# Side-chain swaps in a minibinder against a bacterial XRE-family regulator

The target is a bacterial transcriptional regulator of the XRE family, possibly a single domain of it. The binding site combines an N-terminal loop, the helix that follows, and a later stretch of helices and connecting loop.

Target sequence: MRMHNPPHPGEVLKSLCLEPLGLSVTEAAEALGVSRKTLSSILNGRAGISPEMAIRLSMAFGTSAESWLNQQSMFDLWQAERRGPKPRVRRFKPTHREPNNGLEPTH

Starting 90-residue minibinder: MSRHERLKEAAEEFLRAAEGRPGRNAILVRNTEMQLRRLEEAERAGASSEALEQIMSYFAGQALAEARFAVRERGSEPARRLAELIERAA

Predicted structure:
Amino acid sequence: MRMHNPPHPGEVLKSLCLEPLGLSVTEAAEALGVSRKTLSSILNGRAGISPEMAIRLSMAFGTSAESWLNQQSMFDLWQAERRGPKPRVRRFKPTHREPNNGLEPTH
Amino acid sequence: MSRHERLKEAAEEFLRAAEGRPGRNAILVRNTEMQLRRLEEAERAGASSEALEQIMSYFAGQALAEARFAVRERGSEPARRLAELIERAA
């Protein structure tokens, strides 16, 4: 469902920063100190926002660098959770004085 | 009241407080409007409670970071209130 899928941070960047200021991709890339190709890859969802790019966005647009990284992490996590079966991971159990007489899961 | 409903109310209160005065809050206002629209569309489409919670977790993390930045850098009282409401809803 598209409603569960967080937007790629590039869509957010376009909607929050470029469109309200009437900026072309070329103008924004120049202001950010990156190539047009680098910015375009982010805007079309082919690349994520790196920590360095988050700092540039903060400097250029007055946004929180942390907010950009949070958005990227949430998008990546959502994408990973949608991919196929969940990984097989064993949960560690707390250690305590009483013996663990219960059956521990093996997978 | 559910967590996503409390966060929806927080977003709506913030937008009212910033109405007509987006100034130092312009980015936060725009982001709040976008995420609130996403939540409302999901509600109308009958999204599961889990899906609504995922949307609001995205909103809470994104908006809290942005609101704290706005308070720190620009002294925004509406942003301070939004941050407080998000934290209380957690």
């Amino acid at each position: 469902m598209r409603m569960h899928n967080p937007p790629h941070p590039g869509e957010v960047l376009k909607s929050l920063c470029l469109e309200p200021l009437g900026l072309s991709v070329t103008e924004a890339a120049e202001a950010l100190g990156v190539s047009r190709k680098t910015l375009s890859s982010i805007l079309n969802g082919r690349a994520g926002i790196s920590p360095e790019m988050a700092i540039r966005l903060s400097m250029a647009f007055g946004t929180s660098a942390e907010s950009w990284l949070n958005q990227q992490s949430m998008f990546d996590l959502w994408q990973a959770e949608r991919r196929g079966p969940k990984p097989r991971v064993r949960r560690f159990k707390p250690t305590h004085r009483e013996p663990n007489n219960g059956l521990e899961p093996t997978h | 009241m559910s967590r996503h409903e409390r966060l929806k109310e927080a977003a709506e209160e913030f937008l009212r407080a910033a109405e007509g005065r987006p100034g130092r809050n312009a980015i936060l206002v725009r982001n709040t409007e976008m995420q609130l629209r996403r939540l409302e569309e999901a509600e109308r489409a009958g999204a599961s409670s889990e899906a609504l919670e995922q949307i609001m977790s995205y909103f809470a993390g994104q908006a809290l970071a942005e609101a704290r930045f706005a308070v720190r850098e620009r002294g925004s009282e509406p942003a301070r209130r939004l941050a407080e409401l998000i934290e209380r809803a957690a």

The binder meets this site with helices 2 and 3. All structures and binding effects here come from computation, not experiment. Each variant is made from the running best and compared with it, and a swap is carried forward only where stated.

## I27→Q

This helix 2 variant is expected to be a weaker binder. I27 rests against target L16 and T63, whereas the glutamine variant cannot be placed reliably. A polar amide probably suits this largely nonpolar patch poorly.

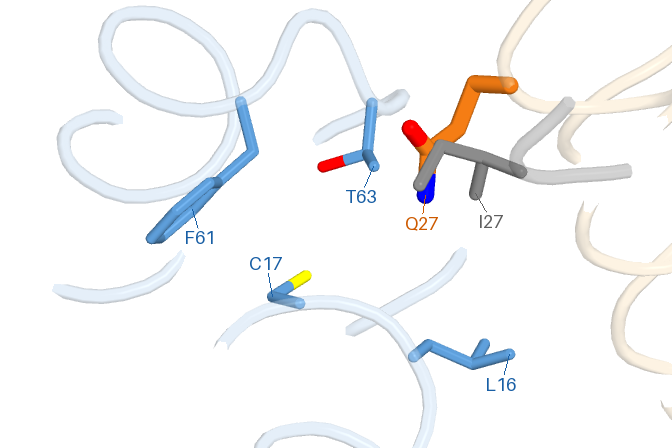
I27→Q, with the old side chain in gray, the new one in orange, and target L16, C17, F61 and T63 in blue. Throughout, dashed lines are the polar contacts of just the one model drawn; the discussion ignores those that don't recur across predictions.

## Y58→M

Methionine at this helix 3 position is also predicted to weaken binding. Y58 lies against target P6, P7, Q71 and M74 and hydrogen-bonds to Q71. The variant's binding mode is uncertain, but a flexible chain may cover prolines less well than a flat ring.

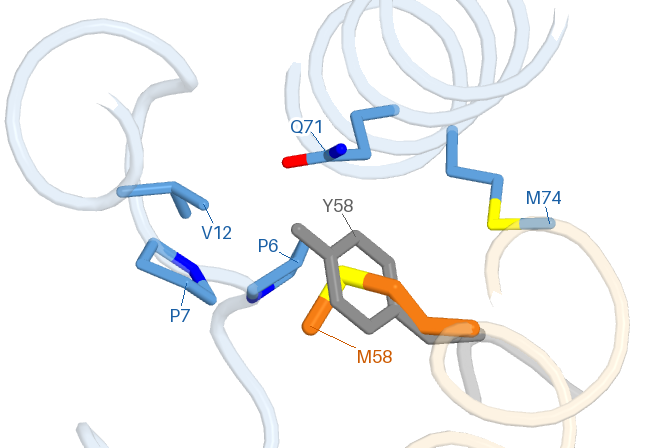
Y58→M laid onto the earlier design's pose, with target P6, P7, Q71 and M74.

## I27→F

Phenylalanine is expected to make a much stronger binder, and this variant becomes the running best. The ring keeps isoleucine's contacts with target L16 and T63 and also reaches V12, C17 and W68. Fuller occupation of this hydrophobic pocket apparently outweighs a lost hydrogen bond between binder Q62 and target Q71.

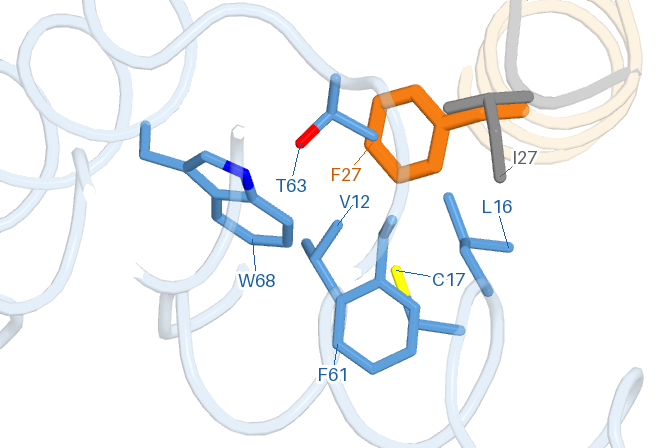
I27→F among target V12, L16, C17, F61, T63 and W68.

## A65→T

A weaker binder is expected from this helix 3 swap. Like alanine, threonine touches target E66 and S67, and it adds a hydrogen bond to target N70. However, binder Q62 loses its backbone hydrogen bond to target S67, suggesting that the branched side chain disturbs a close fit.

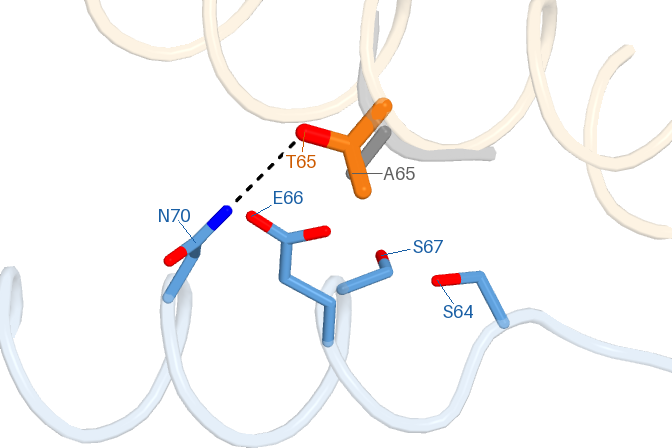
A65→T beside target S64, E66, S67 and N70.

## Q54→A

Predicted binding is about the same after this helix 3 swap. Q54 hydrogen-bonds to the backbone of target H4, while alanine only grazes target R2, M3 and H4. That bond seems to contribute little, perhaps because water can replace it.

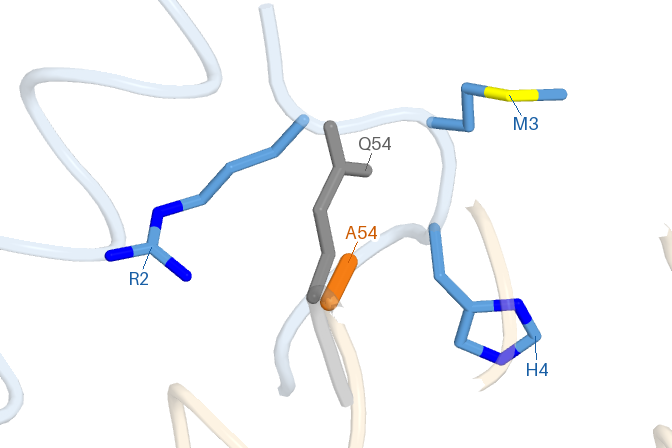
Q54→A near target R2, M3 and H4.

## R38→M

The variant is expected to be a much weaker binder. In the running best, R38 on helix 2 lies against target P7; methionine touches target M3 instead, and binder Q62 loses its backbone bond to target S67. Arginine's charged tip, which hydrogen-bonds to the target N5 backbone in the starting design, may help position this loop.

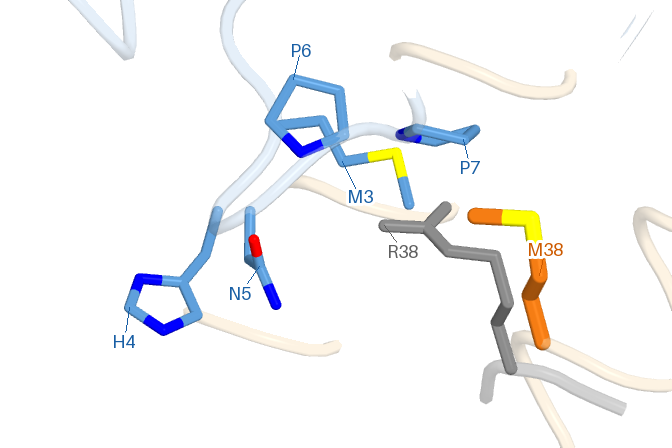
R38→M along the target loop from M3 to P7.

## R30→Y

Tyrosine at this helix 2 position sharply weakens predicted binding. R30 hydrogen-bonds to the backbone of target L16 and leans on P20. No dependable arrangement emerges for the variant, possibly because a rigid ring cannot reproduce arginine's reach to that backbone.

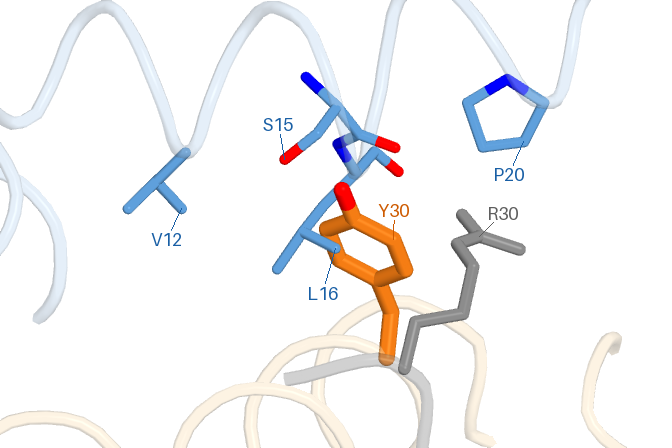
R30→Y laid onto the earlier design's pose, with target V12, S15, L16 and P20.

## F27→L

Leucine is expected to give a much weaker binder. It retains target L16 and T63 but gives up V12, C17 and W68, leaving the same partners isoleucine has. Hydrophobicity alone thus appears insufficient, and the pocket seems to reward the ring's size and shape.

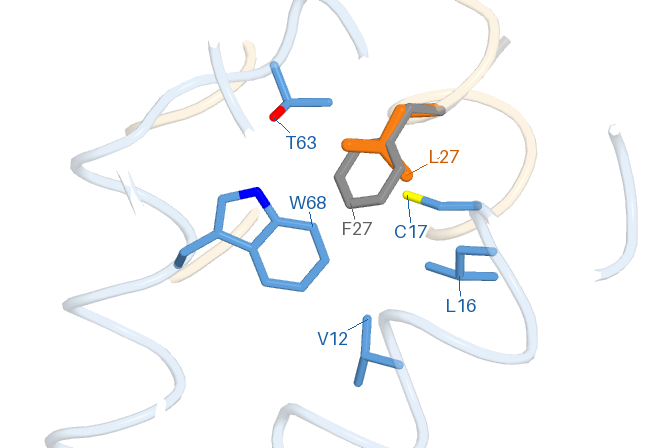
F27→L with target V12, L16, C17, T63 and W68.

## A63→G

This helix 3 variant is expected to bind about as well as the running best. Neither residue makes lasting contact with the target, and glycine's usual cost to a helix is not evident.

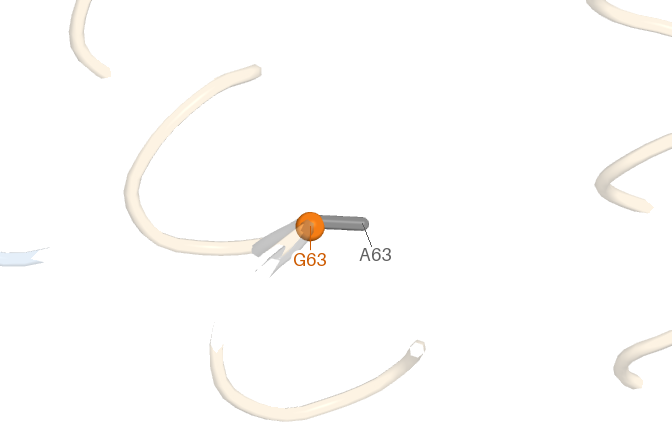
A63→G, with no target residue close enough to draw.

## R30→E

A much weaker binder is expected with glutamate, and the complex cannot be modelled with confidence. Arginine donates a hydrogen bond to the target L16 backbone, which a carboxylate cannot do. Together with the tyrosine result, this suggests a need for a long, positively charged donor.

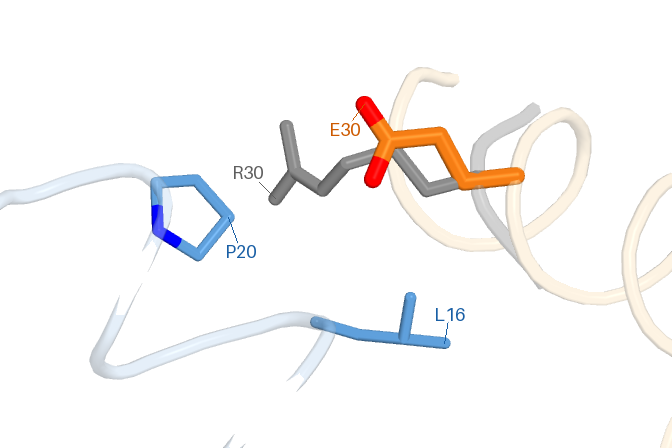
R30→E beside target L16 and P20.

## I55→K

Predicted binding falls steeply with this helix 3 swap. Both side chains touch target H4, so the contacts do not explain the difference. Placing a charge where isoleucine offers a nonpolar surface may be costly.

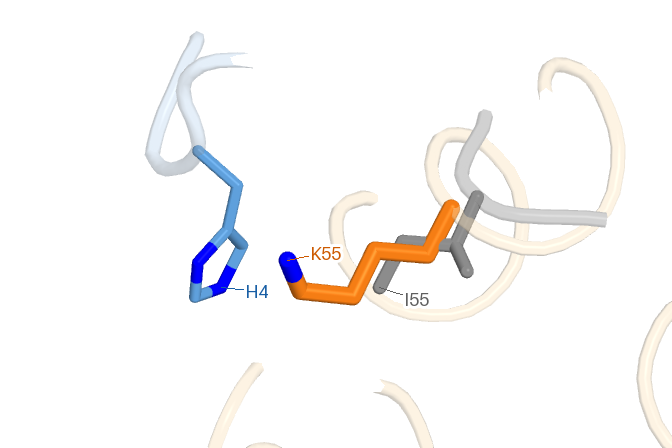
I55→K next to target H4.

## N31→F

This helix 2 variant is expected to be a stronger binder and takes over as the running best. Both residues contact target L16, but phenylalanine plausibly makes a better partner for leucine than a polar amide does. Elsewhere, target S67 gains a hydrogen bond with binder E66 and loses one with the backbone of binder Q62, a residue that now touches target N70.

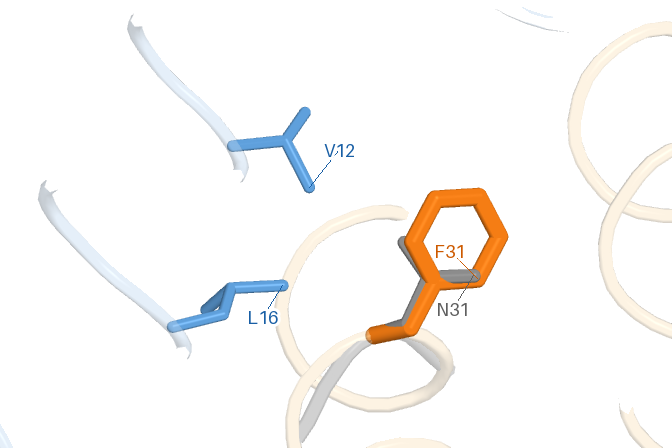
N31→F with target V12 and L16.

## Q62→H

Histidine at this helix 3 position is expected to make a much weaker binder. It keeps glutamine's contacts with target N70 and Q71 and adds M74, while binder E66 loses its hydrogen bond to target S67. Despite touching more, the stiff ring may fit poorly between the helices.

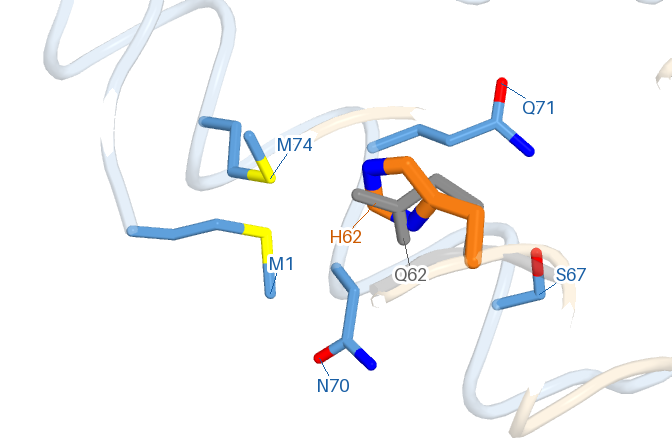
Q62→H near target S67, N70, Q71 and M74.

## G46→R

This loop swap leaves predicted binding essentially unchanged. Neither glycine nor arginine engages the target consistently, so the added charge probably remains in solvent.

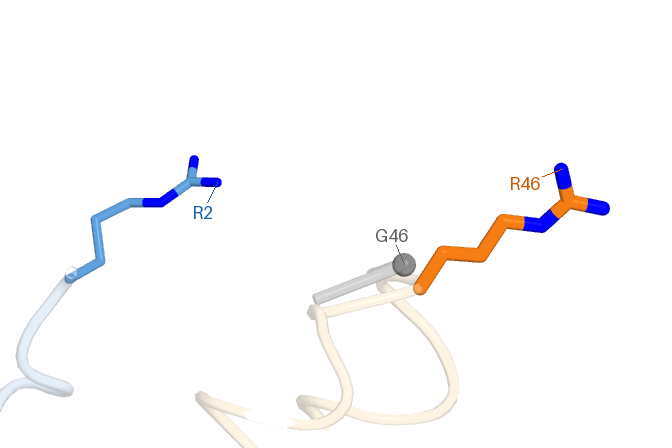
G46→R with target R2.

## R38→W

The tryptophan variant is expected to be a much weaker binder. R38 here hydrogen-bonds to the backbone of target N5. Tryptophan bonds to the target H4 and N5 backbones and touches M3, N5, P6, P7 and M74, but the binder shifts, pulling its F27 away from target V12, C17 and W68. The local gains seem to come at the pocket's expense.

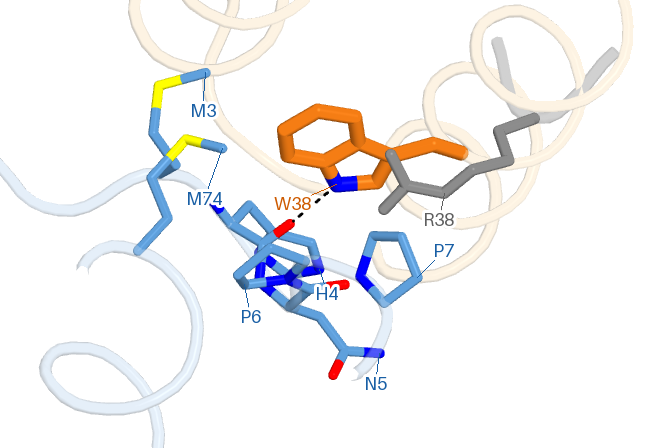
R38→W with target M3 through P7 and M74.

## F69→Y

Comparable binding is predicted for this helix 3 variant. Either ring sits against target G62, T63 and S64, and the added hydroxyl finds no evident partner.

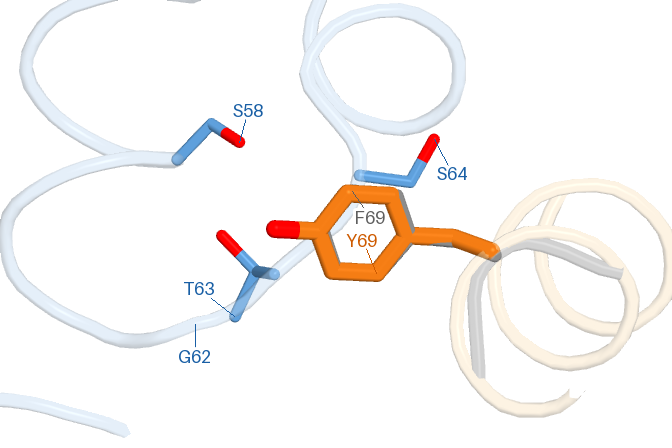
F69→Y beside target S58, G62, T63 and S64.

## Q62→N

Asparagine is expected to yield a stronger binder, and the swap is carried forward. The shorter amide leaves target N70, stays against Q71 and gains a hydrogen bond to the Q71 backbone, a likely source of the benefit. Binder E66 loses its bond to target S67, as with histidine, so that loss alone is unlikely to explain the histidine result.

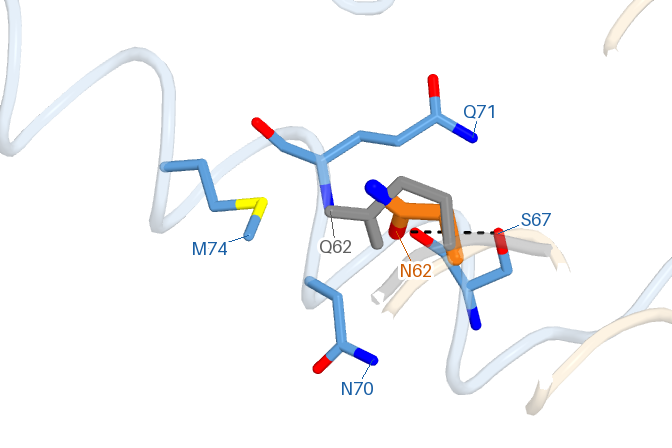
Q62→N near target S67, N70, Q71 and M74.

## F31→I

With isoleucine, a much weaker binder is expected. Whereas phenylalanine rests on target L16, isoleucine only brushes L16, S67 and Q71. Binder N62 also loses its packing and hydrogen bond with target Q71, although binder E66 regains its bond to target S67. The shorter, branched side chain probably fills this space poorly.

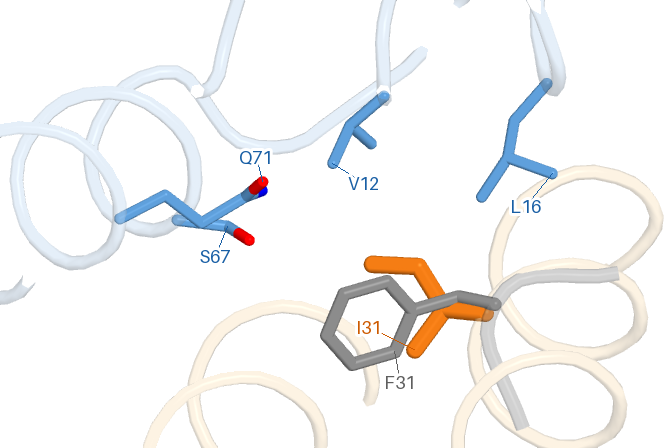
F31→I with target V12, L16, S67 and Q71.

## I27→F + N31→F + Q62→N

The best design overall carries these three swaps. It is expected to be a much stronger binder than the starting design, and its interface is modelled with confidence.

Final sequence: MSRHERLKEAAEEFLRAAEGRPGRNAFLVRFTEMQLRRLEEAERAGASSEALEQIMSYFAGNALAEARFAVRERGSEPARRLAELIERAA

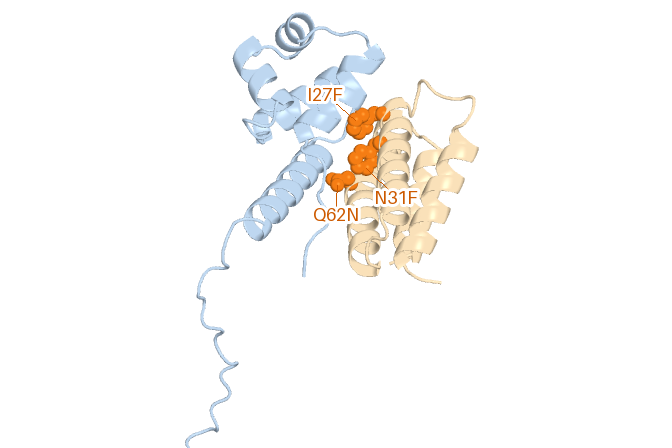
The whole final complex, with the target in pale blue, the binder in pale orange, and the changed side chains F27, F31 and N62 as orange spheres.

## What this target wants from a binder

On binder helix 2, the predictions favor aromatic packing around target L16: F27 reaches the pocket lined by target V12, C17 and W68, while F31 and the unvaried M34 lie against L16. They also favor arginine at binder positions 30 and 38, where it hydrogen-bonds to the backbones of target L16 and N5, respectively.

On helix 3, they favor nonpolar I55 beside target H4, aromatic Y58 over target P6 and P7, a short amide at 62 for the target Q71 backbone, and a small alanine at 65. Either phenylalanine or tyrosine serves at 69. Binder E66 and R74 bond to the backbones of target S64 and G62, though their importance is untested. Binder positions 46, 54 and 63 tolerate the swaps tried.

The predictions disfavor smaller or polar side chains at 27 and 31, replacing either arginine at 30 or 38, lysine at 55, methionine at 58, and extra bulk at 62 or 65. Added contacts offer no guarantee, particularly when they draw F27 out of its pocket.